Q: The target is the CbiX protein from Halobacteroidaceae, possibly a single domain of it.

Target sequence: MKTGVIILGHGSKAEESNQAFHEFCQMTEESLNYDLVTGCALQFAEPRLNDAVADAVEVGMERLIVVPLFLFPGNHVQKDVPKALDKLKEEYTDVEFIYADHIGSDDRLTEIVADRIKEVV

Starting binder sequence: VERLRDAYRRVLRAILRLRGPGRGEKKIRRFIEAFDAFEAAETPEERERGRRVHVAYARILGVPLPKEEVFRRPRQ

In silico complex, binder last:
Amino acid sequence: MKTGVIILGHGSKAEESNQAFHEFCQMTEESLNYDLVTGCALQFAEPRLNDAVADAVEVGMERLIVVPLFLFPGNHVQKDVPKALDKLKEEYTDVEFIYADHIGSDDRLTEIVADRIKEVV
Amino acid sequence: VERLRDAYRRVLRAILRLRGPGRGEKKIRRFIEAFDAFEAAETPEERERGRRVHVAYARILGVPLPKEEVFRRPRQ
Repeated sequence: MKTGVIILGHGSKAEESNQAFHEFCQMTEESLNYDLVTGCALQFAEPRLNDAVADAVEVGMERLIVVPLFLFPGNHVQKDVPKALDKLKEEYTDVEFIYADHIGSDDRLTEIVADRIKEVV
Repeated sequence: VERLRDAYRRVLRAILRLRGPGRGEKKIRRFIEAFDAFEAAETPEERERGRRVHVAYARILGVPLPKEEVFRRPRQ
């Protein structure tokens, strides 16, 4: 079963932020072994979620895992993205959609924060 | 039309060479293979599929597409 991963960020009007996000998606792809790993934006940047799904299906993905790259679960994670995915499920009935958890609290994340503090003290 | 297509093929080959191994190489390879499939297609259905897959990979990679004329044939 061909499985794609769609990493969903917020998007930004600041192009430096969008560049950093795409570089992170490339890093993530290199650490994984899926048929496709690609990024998209909820707002402000391209591709949007709908477009990323359409392209992933076009290239033959049969299952899509959508990973919200959000630290904590605001309205986007809890309401907006699930609603959009429900509509996409209706449009792409032959494709399995899996909505993964947000990033959240994780020991690895606290270690990164500690490192950032050490860099300036 | 044919000159535009030849120029586009040169761009595709340059993208493959400049990106090198490891940095999205699989996606780039499939992007180029879809255009090869478009050009080699024996049926209208195969040709359209090759075009659509190539376009999808272009958007996935964030690379610009050529003018639509590259994909067309003159009608009889």

A: Every structure and binding effect here is a prediction from computer-generated interfaces, with nothing measured.

Q: What does V53Y+I60R do to the binder? On helix 3, V53 grazes the target's E58 and V59, while I60 rests against its L36, D55 and V59.

A: It brings a large predicted loss, and the model cannot place the binder with confidence. Arginine probably suits the greasy patch of target L36 and V59 poorly, though the tyrosine may contribute. The starting design remains the incumbent, the one to beat.

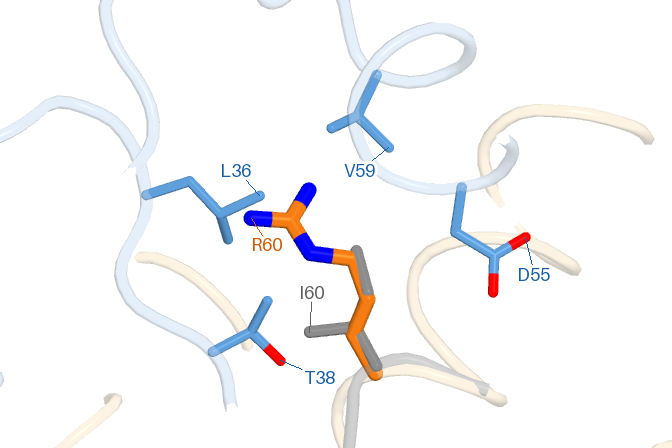
I60R laid onto the earlier pose near target L36, T38, D55 and V59, with the old side chain gray, the new one orange and target residues blue. In every panel, a dashed line is a polar contact in that particular model; the text goes by what most predictions agree on, which may be fewer bonds.

Q: How about R23S+A56K? R23, on helix 2, brushes target Q26 and E30, and the binder's A56, on helix 3, sits against target D55 and E58.

A: Predicted binding is sharply reduced, with no reliable placement. Lysine might seem a match for those acids, but a spot that fits alanine may lack room for it. Serine also removes a positive charge near target E30, so the cause is uncertain.

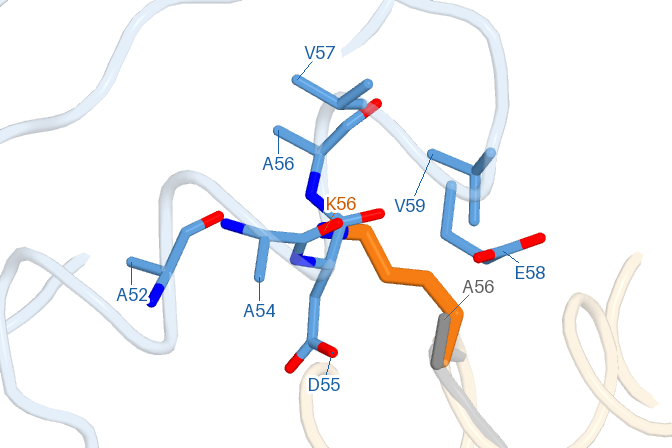
A56K laid onto the earlier pose, with target residues including D55, E58 and V59.

Q: And K27L+I60V? K27, on helix 2, forms a salt bridge with target E29, leans on L36 and hydrogen-bonds to the V37 backbone. I60 covers the target's L36 and V59 patch.

A: The modelled interface deteriorates badly, and no dependable arrangement emerges. Leucine can make neither of lysine's polar bonds, and valine offers the patch less surface, so both may cost something.

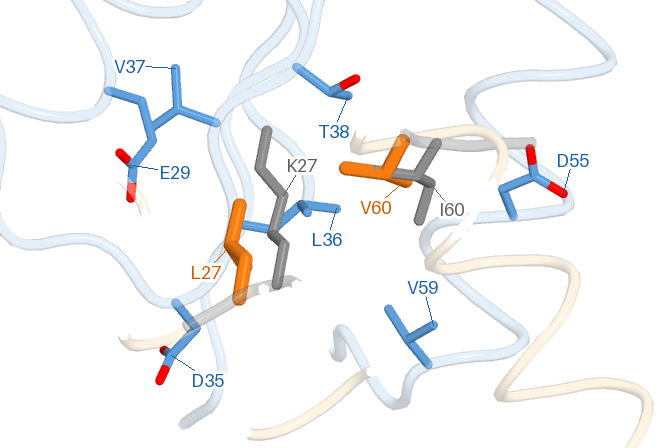
K27L and I60V, with target residues including E29, L36, V37 and V59.

Q: What comes of K26L+V53Y? The binder's K26, on helix 2, only skims target Y34, as V53 does target E58 and V59.

A: Predicted affinity falls. The leucine just reaches target D35, and the tyrosine, despite its size, makes the same faint contacts as valine. These small changes do not explain the loss.

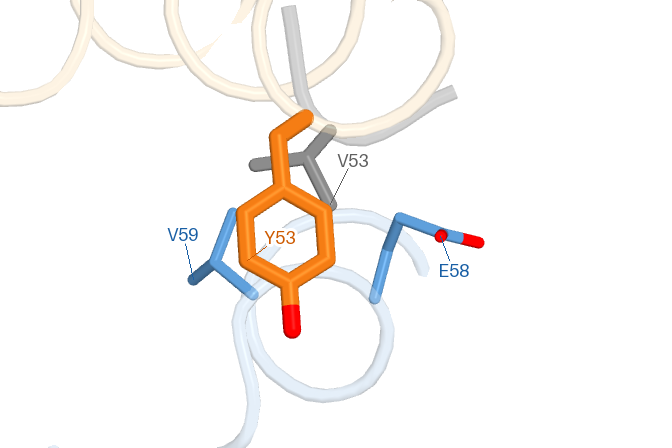
V53Y beside target E58 and V59.

Q: Suppose the edits are K26Q+D36E, both on helix 2. K26 has its light touch on target Y34, and the binder's D36 has no lasting contact.

A: Predicted binding is essentially unchanged, so the incumbent stays. Neither new residue engages the target, which probably explains the tolerance. Elsewhere, binder V53 settles against target E58, while binder R30 comes near the target's similarly charged K2.

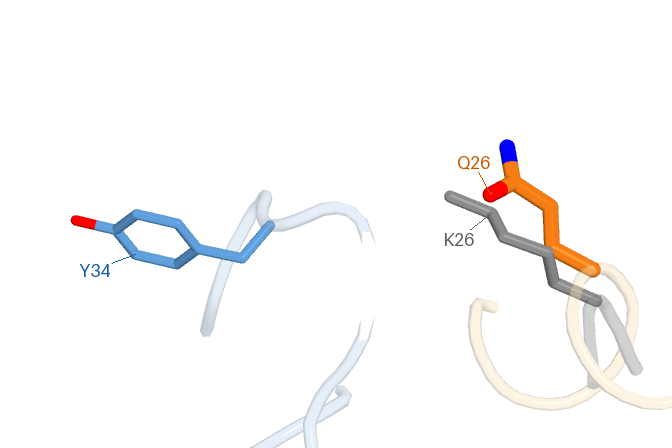
K26Q near target Y34.

Q: What about K27W+A56S? K27 bonds to target E29 and the V37 backbone, and binder A56 lies against target D55 and E58.

A: That variant gives a predicted loss. Tryptophan lies along target E29, D35 and L36 and hydrogen-bonds to the D35 backbone. Serine keeps alanine's contacts and adds a hydrogen bond to target D55. The new bonds may not repay the missing salt bridge, although serine's share is unknown.

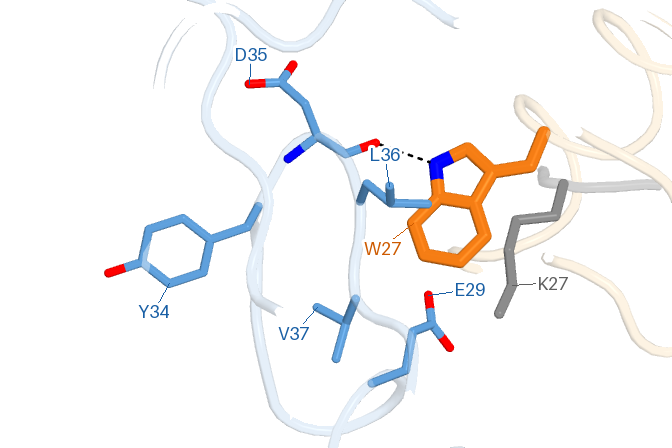
K27W among target E29, Y34, D35, L36 and V37.

Q: How does G24E+G62R fare? G24 is on helix 2 and G62 in a loop, and neither has steady contact with the target.

A: The modelled interface improves, and this variant becomes the incumbent. E24 meets target Q26 with a hydrogen bond. R62 lies against target H22 and hydrogen-bonds to it, forms a salt bridge with E15 and bonds to the E46 backbone. Binder R23 now presses on target Q26 and M27, while K27 leaves target L36. Long polar side chains seem to extend the interface where glycine offered nothing, but the credit cannot be divided.

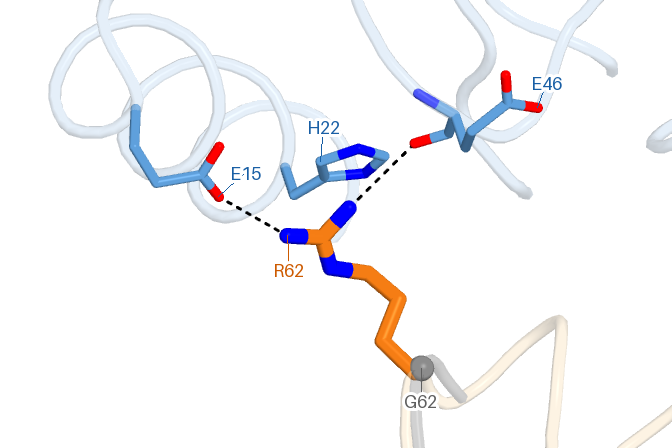
G62R with target E15, H22 and E46.

Q: From that incumbent, what does R59H+I60V do? On helix 3, R59 lies against target D55 in a salt bridge, and I60 contacts target L36, D55 and V59.

A: Predicted binding is reduced. Histidine still contacts target D55, but with a hydrogen bond replacing the salt bridge. Valine only grazes target L36, T38 and D55 and no longer reaches V59. Weaker charge pairing and looser packing are both plausible causes.

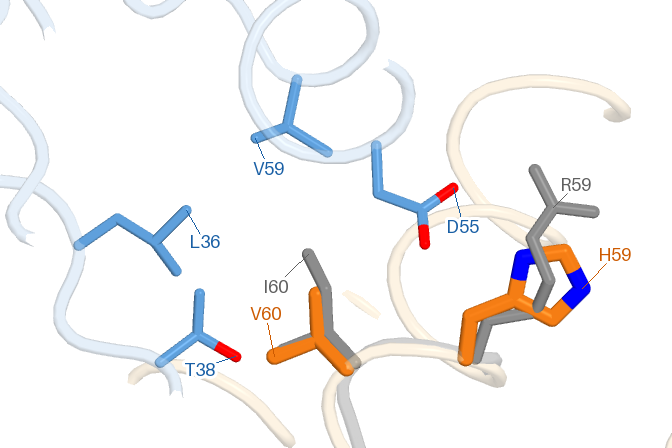
I60V and R59H with target L36, T38, D55 and V59.

Q: And R30M+A56K? R30, on helix 2, has a marginal contact with target D35, and binder A56 is tucked against target D55 and E58.

A: Predicted affinity falls steeply, and the binder's position becomes uncertain. A56K has now accompanied this result with different partners, which suggests crowding at that position without isolating it.

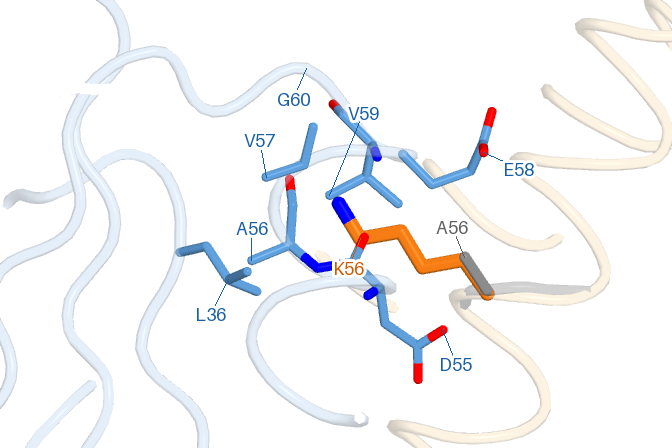
A56K laid onto the earlier pose, with target residues including L36, D55, E58 and V59.

Q: What happens with K27A+V53Y? K27 holds target E29 and the V37 backbone, while V53 is barely within reach of target E58 and V59.

A: A large predicted loss follows, without a trustworthy model of the complex. Alanine has neither the charge nor the length for lysine's bonds. That is a likely cause, though V53Y has also appeared only in variants with predicted losses.

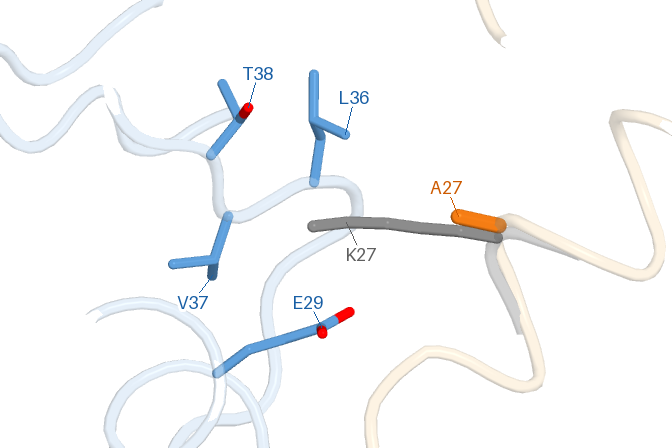
K27A near target E29, L36, V37 and T38.

Q: What of R52Y+R59H? These helix 3 arginines form salt bridges, R52 with target E58 and R59 with target D55.

A: The modelled interface deteriorates severely, leaving no convincing placement. Tyrosine is neutral and histidine mostly so, so the pair probably strips helix 3 of its charge match with the target's acidic helix.

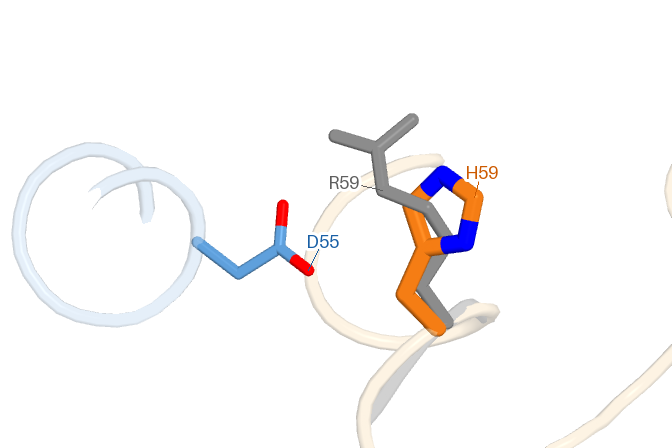
R59H laid onto the earlier pose beside target D55.

Q: And R52Y+R59E, replacing those same partners of target E58 and D55?

A: Predicted binding is again greatly reduced, and the model finds no firm position. Beyond removing the bridges, this variant would point a negative charge at target D55. Any extra harm from repulsion cannot be told from these results.

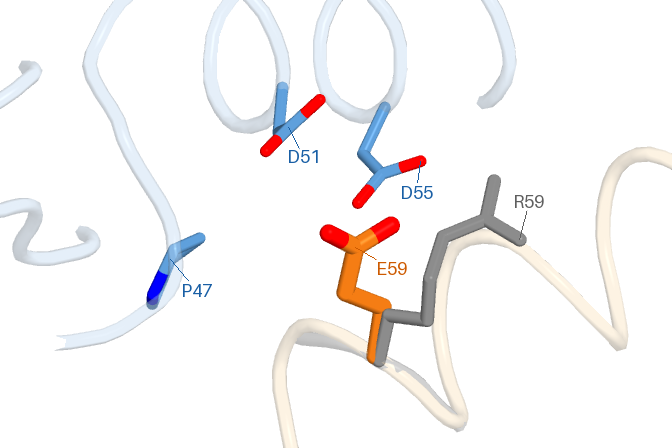
R59E laid onto the earlier pose near target P47, D51 and D55.

Q: How does R23W+R59Q turn out? In the incumbent, R23 lies across target Q26, M27 and E30, with a salt bridge to E30, and R59 pairs with target D55.

A: It produces a large predicted loss. Tryptophan rests on target Q26, E29 and E30, and glutamine hydrogen-bonds to target D55, but neither forms a salt bridge. Binder E24 also loses its packing against target Q26, and binder R30 approaches target K2. Neutral contacts seem a poor substitute for positive charge against these acids.

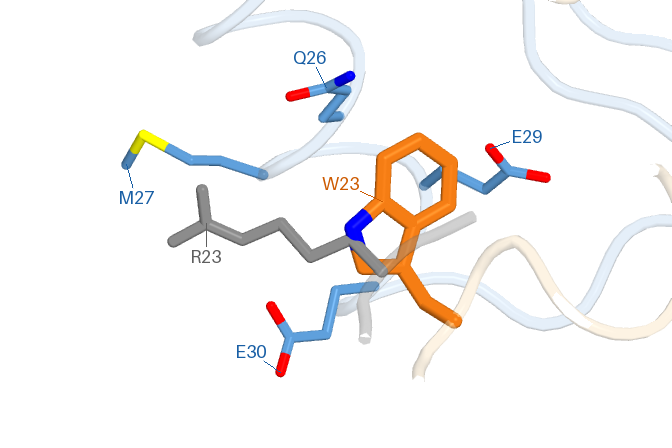
R23W with target Q26, M27, E29 and E30.

Q: What about Y57D+I60T? Y57, on helix 3, leans on target V59, which I60 also contacts along with L36 and D55.

A: Predicted affinity drops a long way, and no credible complex appears. Both edits put smaller, more polar side chains against hydrophobic surface, and aspartate adds negative charge near an acidic helix. Either could be responsible.

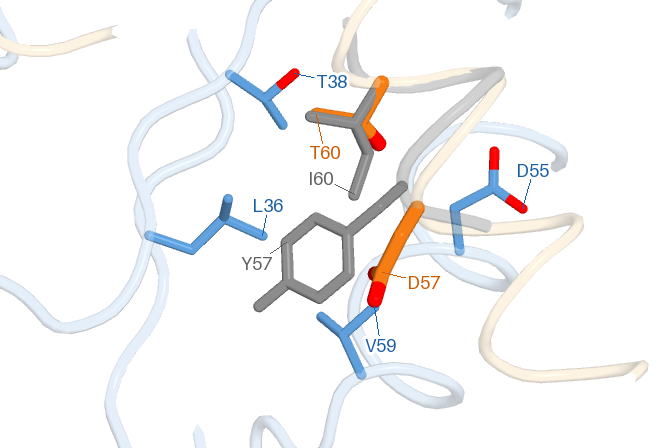
I60T and Y57D laid onto the earlier pose near target L36, T38, D55 and V59.

Q: What does R52L+R62Y change? R52 pairs with target E58, and R62 engages target H22, E15 and the E46 backbone.

A: The modelled interface deteriorates. Leucine still touches target E58 and tyrosine still touches target H22, but the salt bridges and hydrogen bonds at both positions are gone. Packing alone apparently does not replace them.

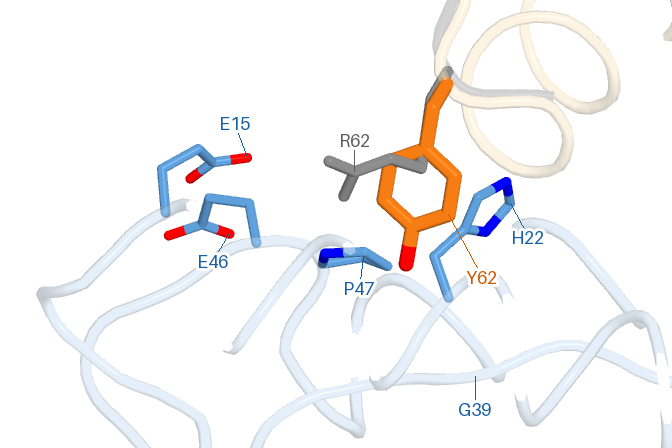
R62Y with target residues including E15, H22 and E46.

Q: And V53D+R59N? V53 sits at the fringe of target E58 and V59, and R59 has its salt bridge to target D55.

A: There is a predicted loss. The aspartate lies close to target E58, negative beside negative, and asparagine keeps contact with target D55 through a hydrogen bond without the bridge. Both edits likely worsen the charge match.

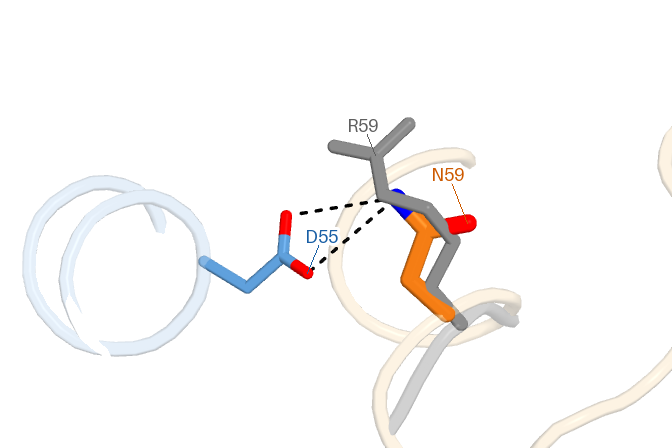
R59N beside target D55.

Q: What does P21K+R23K do? P21, in a loop, makes no regular target contact, and R23 spans target Q26, M27 and E30, bridging to E30.

A: Predicted affinity rises, making this the new incumbent. K21 lightly touches target E30. K23 lies against target E29 and E30, hydrogen-bonds to E30 through its own backbone, and also bonds to the target's L32 backbone. Meanwhile, binder E24 loses packing against target Q26, and K27 loses its bond to the target's V37 backbone.

Position 23 no longer shows a salt bridge, so that bridge is evidently dispensable here. Removing proline may let the loop settle differently while the lysines keep positive charge near the acids, but neither edit is seen alone.

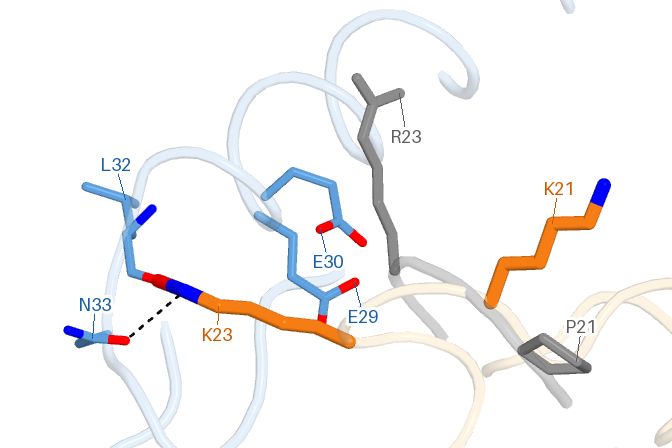
R23K and P21K with target E29, E30, L32 and N33, the old binder laid onto the new pose.

Q: On that background, how about R13E+R72E? R13 is on helix 1 and R72 in a loop, and neither keeps contact with the target.

A: Predicted binding stays about level, and the incumbent is retained. Neither glutamate engages the target. Since both edits reverse a charge, positive charge seems to matter mainly where it faces the target.

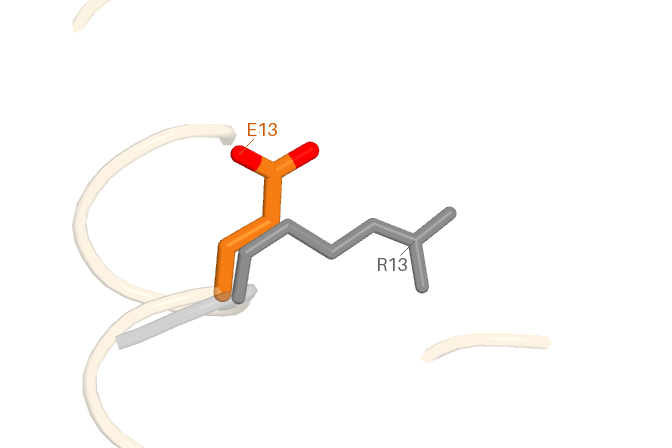
R13E, with no target residue close enough to be drawn.

Q: What about K27L+R62Q? In this incumbent, K27 keeps its salt bridge to target E29, and R62 rests on target H22 with a hydrogen bond.

A: Predicted binding is heavily reduced. Leucine contacts target L36 but gives up the bridge, while glutamine preserves both kinds of contact with target H22. Binder K23 now bonds to the backbone of target E30 instead of through its own, and binder V53 moves against target E58. The lost bridge is the likeliest cause, consistent with every other K27 replacement, though R62's charge may also count.

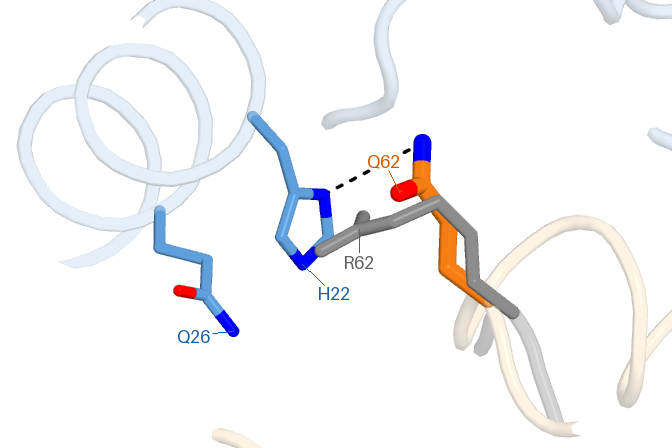
R62Q with target H22 and Q26.

Q: Which design is best overall?

A: The incumbent carrying P21K+R23K+G24E+G62R. It shows a large predicted gain over the start, and its interface is modelled with confidence.

Its sequence: VERLRDAYRRVLRAILRLRGKGKEEKKIRRFIEAFDAFEAAETPEERERGRRVHVAYARILRVPLPKEEVFRRPRQ

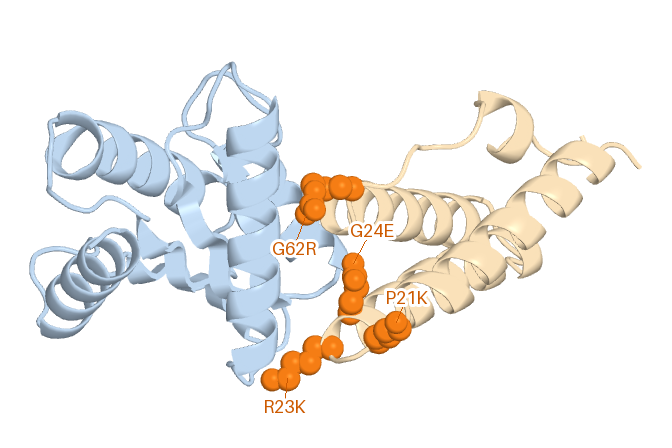
The whole final complex, with the target pale blue, the binder pale orange and side chains that differ from the start as orange spheres.

Q: What does this target want from a binder?

A: The predictions favor positive side chains facing its acids, around a small hydrophobic patch. On the binder, that means lysine at 27 for target E29, and arginines at 52 and 59 for target E58 and D55. Binder I60 covers target L36 and V59, with Y57 also against V59, and small alanine at binder position 56 fits beside target D55 and E58.

Long polar side chains are favored around this core: binder K23 at target E29, E30 and L32, binder E24 at target Q26, and binder R62 at target H22. K21 arrives with K23, and its own value is unknown.

The predictions argue against neutralizing the charges at binder positions 27, 52 and 59, putting lysine at 56, shrinking I60 or making it polar, using tyrosine at 53, and placing acids opposite target D55 or E58. Binder R30 remains near target K2, a possible repulsion, while binder positions 13, 36 and 72 appear tolerant. Because the edits all come in pairs, each single-position preference is an inference.